Designing a minibinder for a MarR family protein from Occultella

The target is a MarR family protein from Occultella, or possibly one domain of it.

Target sequence: MTRSGSDVAQAASGPDDPELQEAIREVEIQFSNLFVHAKQLFRRRALGIHPDLSILGYRILGTVVREGALQQGHIAERLELDKAVASRTIKHLEDLGLVERAADPSDGRAFLVTASEVGRARYDAVSQRERAVLQARLTEWGVEDLHRFSDLLGRLMDGLDVRHGE

Starting binder sequence: MFKQLKGLSPKMRRFLEVLYPLAYSIFSRKAKENGSKSEAEVEAEAKEVMGFLADLAAELEANQ

The predicted pose of the binder on its target:
Amino acid sequence: MTRSGSDVAQAASGPDDPELQEAIREVEIQFSNLFVHAKQLFRRRALGIHPDLSILGYRILGTVVREGALQQGHIAERLELDKAVASRTIKHLEDLGLVERAADPSDGRAFLVTASEVGRARYDAVSQRERAVLQARLTEWGVEDLHRFSDLLGRLMDGLDVRHGE
Amino acid sequence: MFKQLKGLSPKMRRFLEVLYPLAYSIFSRKAKENGSKSEAEVEAEAKEVMGFLADLAAELEANQ
């Protein structure tokens, strides 16, 4: 009986089991789908704010909405952008009325970028709408499934992160 | 460590840093299958996705 019980528990198969390998591929496909669709998600969010807003403009707007006034150079560094790309994008945001620029009183060589009233309001509306869509979909799962999904994701991330130290 | 993760909690930063090699591997495999992208383009694509995920994480943490 112990061997039979061990064989039944052999759903936890060895690394060469074709069924295990197929299940691993299915998980990888889901991550691939997530990563590939992330750009389309951001395109939709940007369009929800303004038809001429680029994805990068949306990201910059979001950064200043969340963090408040930021120097233009700091935005470029934070988002790992070429300074010329950041400058053009911020000017475009300003032309769309979504951000405002002012000389930094503490550093006369720098500009502070802030979200305009319109830019903040539209960013918050799109962010709230997208959160509500996600919450509605997750609500369909039920509490037990949500706990299981959260646990499995946590286990995956802990397994990939070799912990050591204090 | 990516500068795009700087404003996130330490736990969230680590979570996203663990995802980067997976994203890079997936985009690298697709580039080899298509034969159309340089290593630099694959890296840029993976970093772009990490930026999107970092922004979503920042929105989540701002609403807590």
């Amino acid at each position: 009986m112990t061997r039979s019980g061990s064989d039944v528990a052999q759903a936890a198969s060895g690394p060469d089991d074709p069924e295990l390998q197929e299940a691993i591929r299915e998980v990888e496909i889901q991550f691939s789908n997530l990563f590939v669709h992330a750009k389309q998600l951001f395109r939709r969010r940007a369009l929800g704010i303004h038809p001429d807003l680029s994805i990068l403009g949306y990201r910059i707007l979001g950064t200043v909405v969340r963090e408040g006034a930021l120097q233009q150079g700091h935005i470029a560094e934070r988002l790992e952008l070429d300074k010329a790309v950041a400058s053009r994008t911020i000017k475009h945001l300003e032309d769309l009325g979504l951000v405002e620029r002012a000389a930094d009183p503490s550093d006369g060589r720098a500009f502070l970028v802030t979200a305009s009233e319109v830019g903040r309001a539209r960013y918050d509306a799109v962010s709230q709408r997208e959160r509500a869509v996600l919450q509605a979909r997750l609500t369909e799962w039920g509490v037990e499934d949500l706990h299981r999904f959260s646990d499995l994701l946590g286990r995956l991330m802990d397994g990939l992160d070799v912990r050591h130290g204090e | 460590m990516f500068k795009q993760l700087k404003g996130l909690s330490p736990k969230m930063r680590r979570f996203l840093e663990v995802l980067y090699p997976l994203a890079y591997s997936i985009f690298s495999r697709k580039a080899k299958e298509n034969g159309s992208k340089s290593e630099a383009e694959v890296e840029a694509e993976a970093k772009e996705v990490m930026g999107f995920l970092a922004d979503l994480a920042a929105e989540l943490e701002a609403n807590q």

The structures and effects on binding described here are a computer model's predictions, and none has been measured.

1. Is the variant with Gln4His, Leu19Trp, Phe52Gln and Glu59Trp worse at binding than the incumbent, our best design so far? Yes, it is predicted to be far worse. It cannot be placed reliably on the target, so we have only the old contacts to read. The binder's Phe52 lies among target Ala38, Lys39, Phe42, Ile55 and Arg59, a site that polar glutamine probably suits poorly. Tryptophan also cannot replace the salt bridge from Glu59 to target Arg45. We keep the starting design.

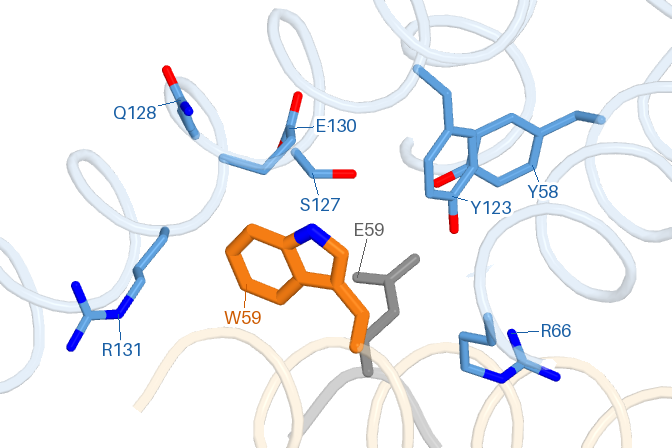
Glu59Trp near target Tyr58, Tyr123, Ser127 and Arg131, with the old side chain gray, the new one orange and target residues blue. The close-ups each come from a single predicted structure, whose polar contacts are dashed; some don't hold up in repeat predictions, and the text doesn't count them.

2. Would you call Phe2Trp, Leu22Tyr, Lys47Glu and Asp55Gln together beneficial, detrimental or neutral? Strongly detrimental, by prediction. Again the model finds no dependable binding arrangement. In the incumbent, Leu22 on the first helix rests against target Phe31 and Phe35, while Asp55 on the second pairs with target Arg59 and Arg66. Crowding the phenylalanines or removing that negative charge could each be costly.

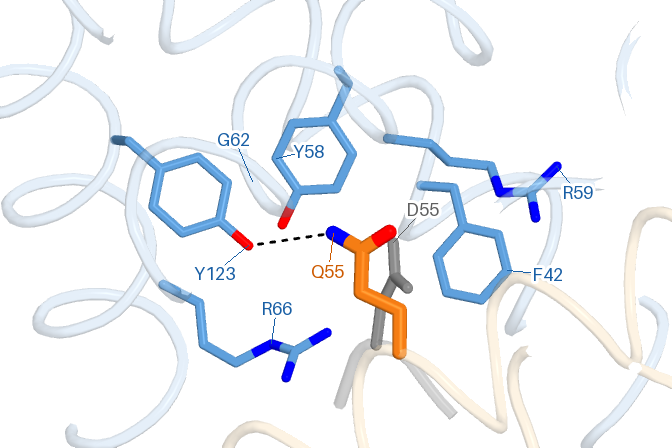
Asp55Gln among target Phe42, Arg59, Arg66 and Tyr123.

3. Do Gln4Glu, Asp55Ile and Glu59Asn make the binder stickier? No, it is expected to be much less sticky, and its position on the target is uncertain. The second helix gives up the acids that pair with target Arg45, Arg59 and Arg66. In the opening loop, the new Glu4 puts negative charge where glutamine touched target Glu80. Poorer charge matching is a plausible explanation.

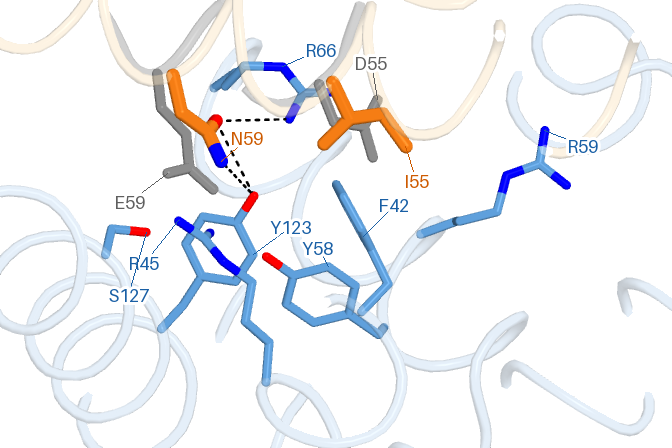
Glu59Asn and Asp55Ile near target Phe42, Arg45, Arg59 and Arg66.

4. What do Lys3Asn, Phe52Tyr and Leu53Phe do to binding strength? Predicted strength increases. The binder's Phe53 reaches target Leu34 and Ala38 as well as Phe35, which leucine already touched, and Tyr52 keeps the old ring's neighbours. Asn3 trades a salt bridge with target Glu77 for a hydrogen bond to its backbone. Fuller coverage of a nonpolar surface may explain the gain, though no change is tested alone. All three go forward in the new incumbent.

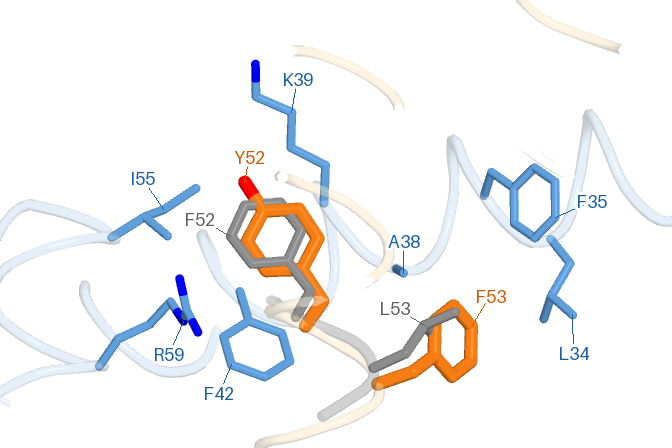
Phe52Tyr and Leu53Phe beside target Leu34, Phe35, Ala38 and Phe42.

5. Does the variant with Phe15Trp, Leu19Arg, Arg29Pro and Tyr52Phe represent an improvement? No, the model predicts a large regression. The binder's Trp15 retains target Met157 but loses Leu153, and charged Arg19 only grazes target Phe35, where leucine sat snugly. Pro29 removes a salt bridge to target Glu28 and, lacking a backbone NH, may disturb the first helix. Phe52 keeps tyrosine's partners.

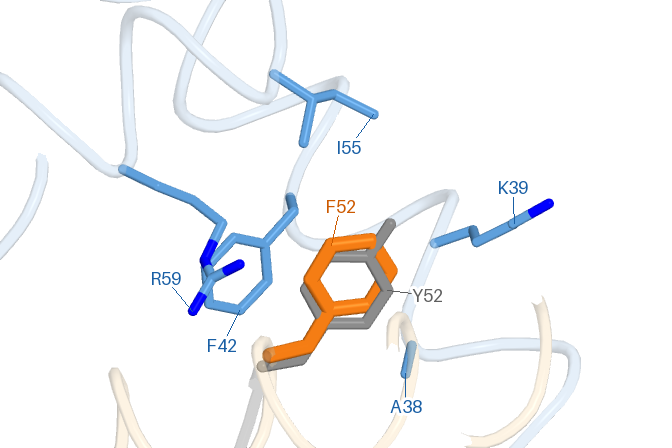
Tyr52Phe among target Ala38, Lys39, Phe42, Ile55 and Arg59.

6. Do Gln4Ser, Lys30Arg and Tyr52Met compromise binding relative to the incumbent? Yes, they are predicted to compromise it. The binder's Arg30 preserves a hydrogen bond to target Ser32, but the other changes cost reach. Short Ser4 loses glutamine's hydrogen bond to target Arg59 and its contact with Leu79. Met52 no longer meets target Ile55 or Arg59, which suggests that spanning this site takes a ring.

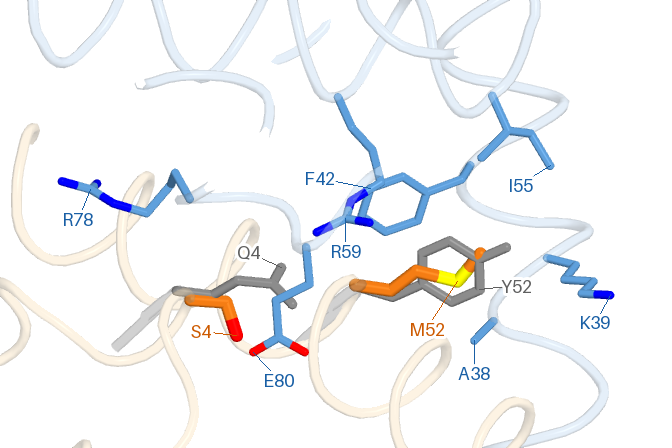
Tyr52Met and Gln4Ser with target Phe42, Ile55, Arg59, Arg78 and Glu80.

7. Is the variant with Phe15Met, Arg29Glu, Val49Lys and Tyr52Phe a worse binder than the incumbent? Yes, far worse in the prediction. Met15 loses target Leu153, and Glu29 cannot pair with target Glu28 as arginine did. Lys49 still touches target Phe35, but brings a charge to a greasy surface, where shedding its water may be expensive. Phe52 again preserves the ring's contacts.

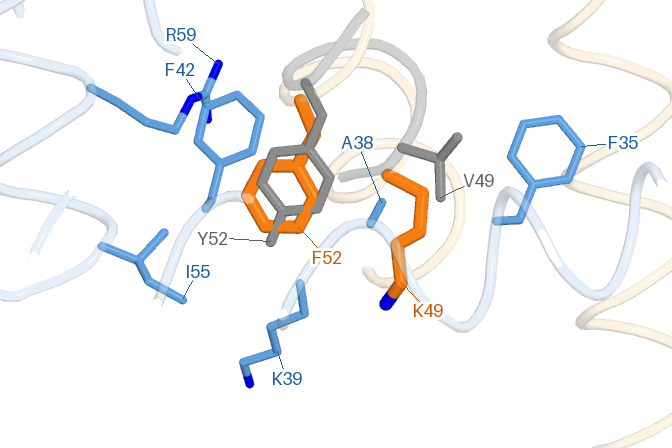
Tyr52Phe and Val49Lys near target Phe35, Ala38, Lys39 and Phe42.

8. Are Leu16Val, Arg29Lys, Ala58Arg and Asn63Gln beneficial, detrimental or neutral as a set? About neutral, according to the model. Binder position 16 has no lasting target contact before or after. Lys29 maintains the salt bridge to target Glu28, Arg58 touches target Arg66 as alanine did, and Gln63 settles more firmly against target Arg131. With the main contacts largely intact, a tie is understandable. The incumbent stays.

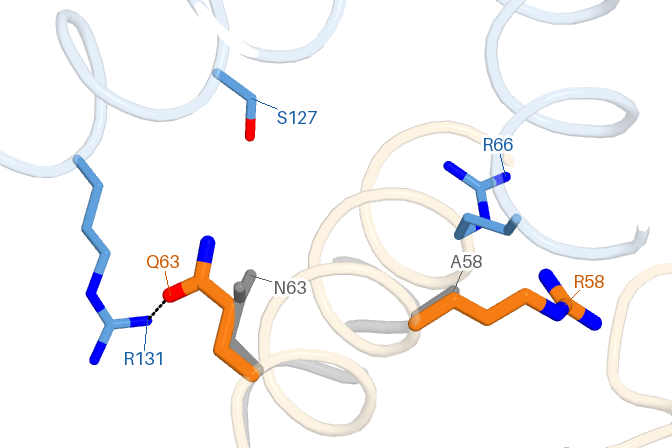
Ala58Arg and Asn63Gln near target Arg66, Ser127 and Arg131.

9. Do Asn3Val, Gln4Leu, Arg14Glu and Glu59Phe give a stickier binder? No, the computed result is much less sticky. Phe59 lies against target Ser127 and Arg131, but forfeits the salt bridge to Arg45 and hydrogen bonds to Tyr123 and Ser127. Val3 and Leu4 lose their predecessors' side-chain hydrogen bonds, and Glu14 sets a negative charge beside target Asp161. Nonpolar contact seems a poor substitute at these polar sites.

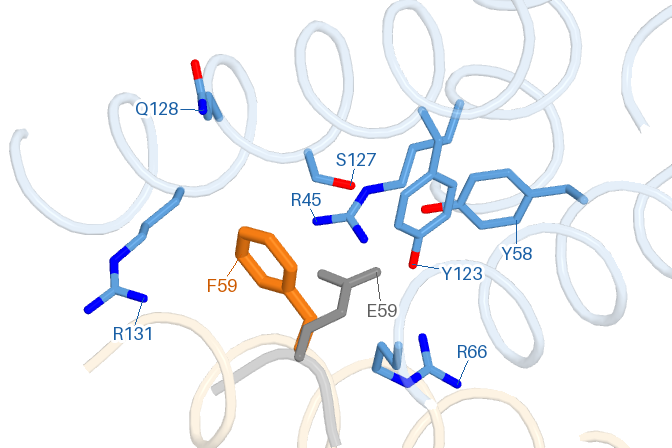
Glu59Phe near target Arg45, Tyr123, Ser127 and Arg131.

10. How do Arg14Trp, Val18Ile, Leu19Ser and Glu48Arg affect binding strength? Modelled strength decreases sharply. The binder's Trp14 gains contact with target Leu160 and Asp161, but Ile18 keeps only Leu160, letting go of Met157 and Asp161. Small, polar Ser19 leaves target Phe35, and Arg48 abolishes the salt bridge to target Lys39. These losses apparently outweigh anything the tryptophan adds.

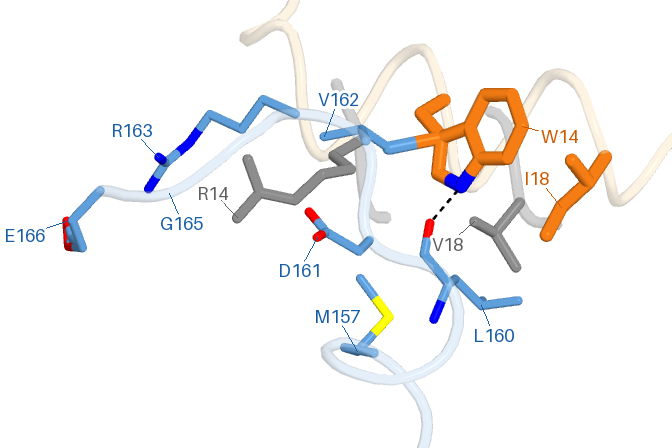
Val18Ile and Arg14Trp near target Met157, Leu160 and Asp161.

11. Do Phe2Asn, Asn3Arg, Tyr24Lys and Ala58Lys improve on the incumbent? No, predicted binding is neither clearly better nor worse. Binder position 2 merely brushes target Glu80 either way, and position 24 stays clear of the target. Arg3 gives up asparagine's hydrogen bonds but lies against target Glu77 and Glu80, while Lys58 still meets target Arg66. These positions look fairly tolerant, and we keep the incumbent.

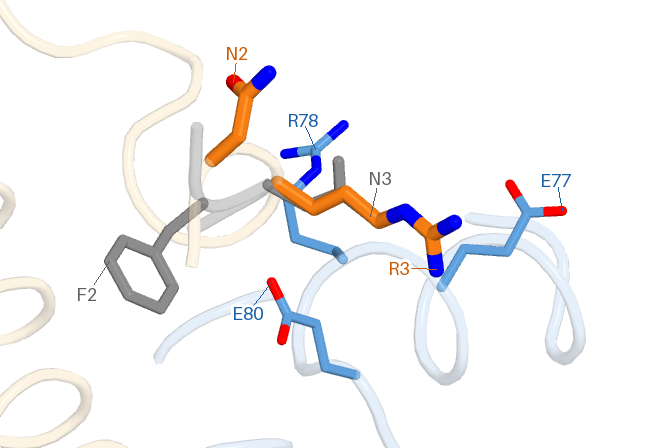
Asn3Arg and Phe2Asn beside target Glu77, Arg78 and Glu80.

12. Is binding compromised by Gly51Lys, Tyr52Val, Asp55Gln and Leu60Trp? Yes, and the predicted damage is large. Much of it may centre on target Arg59. The binder's Lys51 puts a like charge beside it, where glycine made a backbone hydrogen bond, and Val52 reaches only target Ala38 and Phe42. Gln55 finds a hydrogen bond to target Tyr123 but surrenders the salt bridges to Arg59 and Arg66. Trp60 scarcely meets target Arg131.

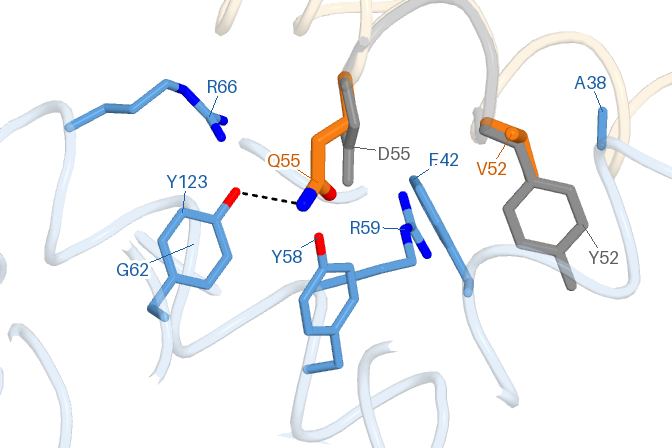
Asp55Gln and Tyr52Val among target Ala38, Phe42, Arg59, Arg66 and Tyr123.

13. Does the variant with Ala23Gly, Phe27Lys, Arg29Lys and Ala58Leu bind worse than the incumbent? Yes, it is expected to be worse. Gly23 and Lys27 both withdraw from target Phe35, and glycine may also loosen the binder's first helix. Leu58 keeps the contact with target Arg66. Lys29 misses target Glu28 here, although it reached it in step 8, so that salt bridge seems to depend on its surroundings.

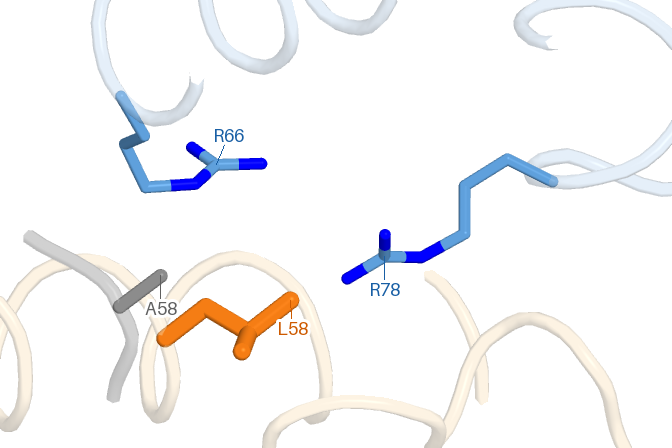
Ala58Leu with target Arg66 and Arg78.

14. Which word fits Phe15Leu, Lys30Val and Tyr52Val: beneficial, detrimental or neutral? Detrimental, the model predicts. The binder's Leu15 loses target Leu153, as tryptophan and methionine did, and Val30 cannot hydrogen bond to target Ser32. Val52 falls short of target Lys39, Ile55 and Arg59. Each new residue is hydrophobic, so we can infer that greasiness needs the right size and shape to help.

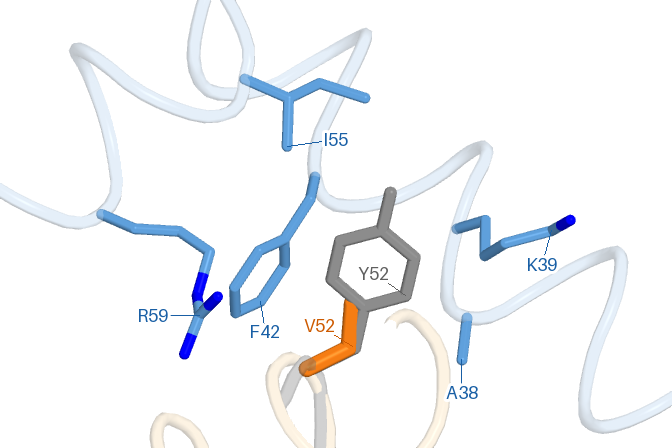
Tyr52Val among target Ala38, Lys39, Phe42, Ile55 and Arg59.

15. Is the binder stickier with Leu19Met, Glu48Gln, Val49Phe and Tyr52Phe? No, it is predicted to be far less sticky. Met19 adds target Phe31 and Phe49 adds target Ala38, while Gln48 loses the salt bridge to target Lys39 and the binder's Phe15 slips off target Leu153. These mixed contacts do not readily explain so large a drop. Every return to Phe52 has fared badly, hinting that tyrosine's hydroxyl matters, but other changes always accompany it.

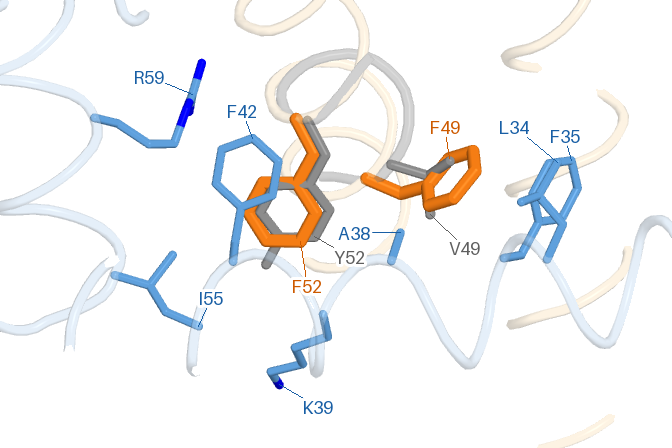
Tyr52Phe and Val49Phe near target Leu34, Phe35, Ala38 and Phe42.

16. What impact do Met1Pro, Pro21Ala, Leu22Ile and Phe27Tyr have on binding strength? Computed strength increases. The binder's Ile22 keeps target Phe31 and Phe35 and adds Leu160, and Leu19 now reaches Phe31 too. Tyr27 only skims target Phe35, so close contact from this position appears dispensable. Positions 1 and 21 make no steady target contact, though replacing Pro21 with alanine may stabilize the first helix. The credit cannot be divided, and all four changes are kept.

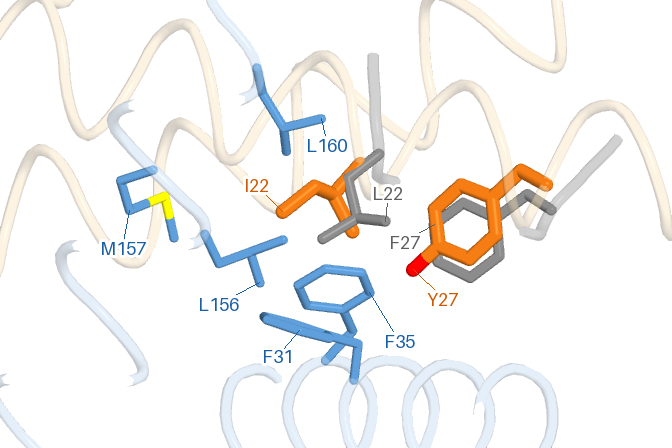
Leu22Ile and Phe27Tyr near target Phe31, Phe35, Met157 and Leu160.

The best design overall combines the changes from steps 4 and 16. It is predicted to bind far better than the starting binder, with a confidently modelled interface.

Final binder sequence: PFNQLKGLSPKMRRFLEVLYAIAYSIYSRKAKENGSKSEAEVEAEAKEVMGYFADLAAELEANQ

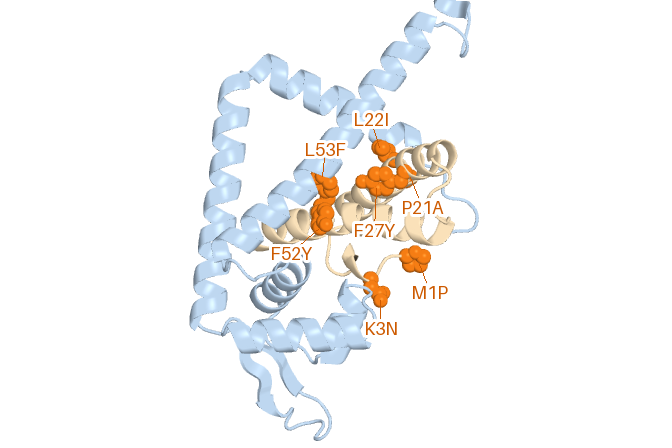
The whole final complex, with the target pale blue, the binder pale orange and side chains that differ from the start as orange spheres.

So what does this target want? The predictions favor well-fitted nonpolar side chains over its hydrophobic surface. Binder Phe15 and Val18 cover the patch formed by target Leu153, Met157 and Leu160. Binder Leu19, Ile22, Ala23, Ile26 and Val49 gather around target Phe31 and Phe35. Aromatic rings are favored on the second helix, with Tyr52 spanning target Ala38, Lys39, Phe42, Ile55 and Arg59, and Phe53 against target Leu34, Phe35 and Ala38.

Around that core, they favor matched charges and hydrogen bonds: binder Glu48 for target Lys39, Asp55 for Arg59 and Arg66, Glu59 for Arg45 and Arg131, and Arg14 for Asp161. Binder Gln4 and the backbone of Gly51 also bond to target Arg59, while binder positions 16, 24 and 58 appear more forgiving.

Although changes were always tested in groups, the predictions argue against shrinking the ring at binder position 52, replacing Phe15, putting polar or charged residues at 19 or 49, removing the acids at 48, 55 or 59, and placing like charges beside target Arg59 or Asp161.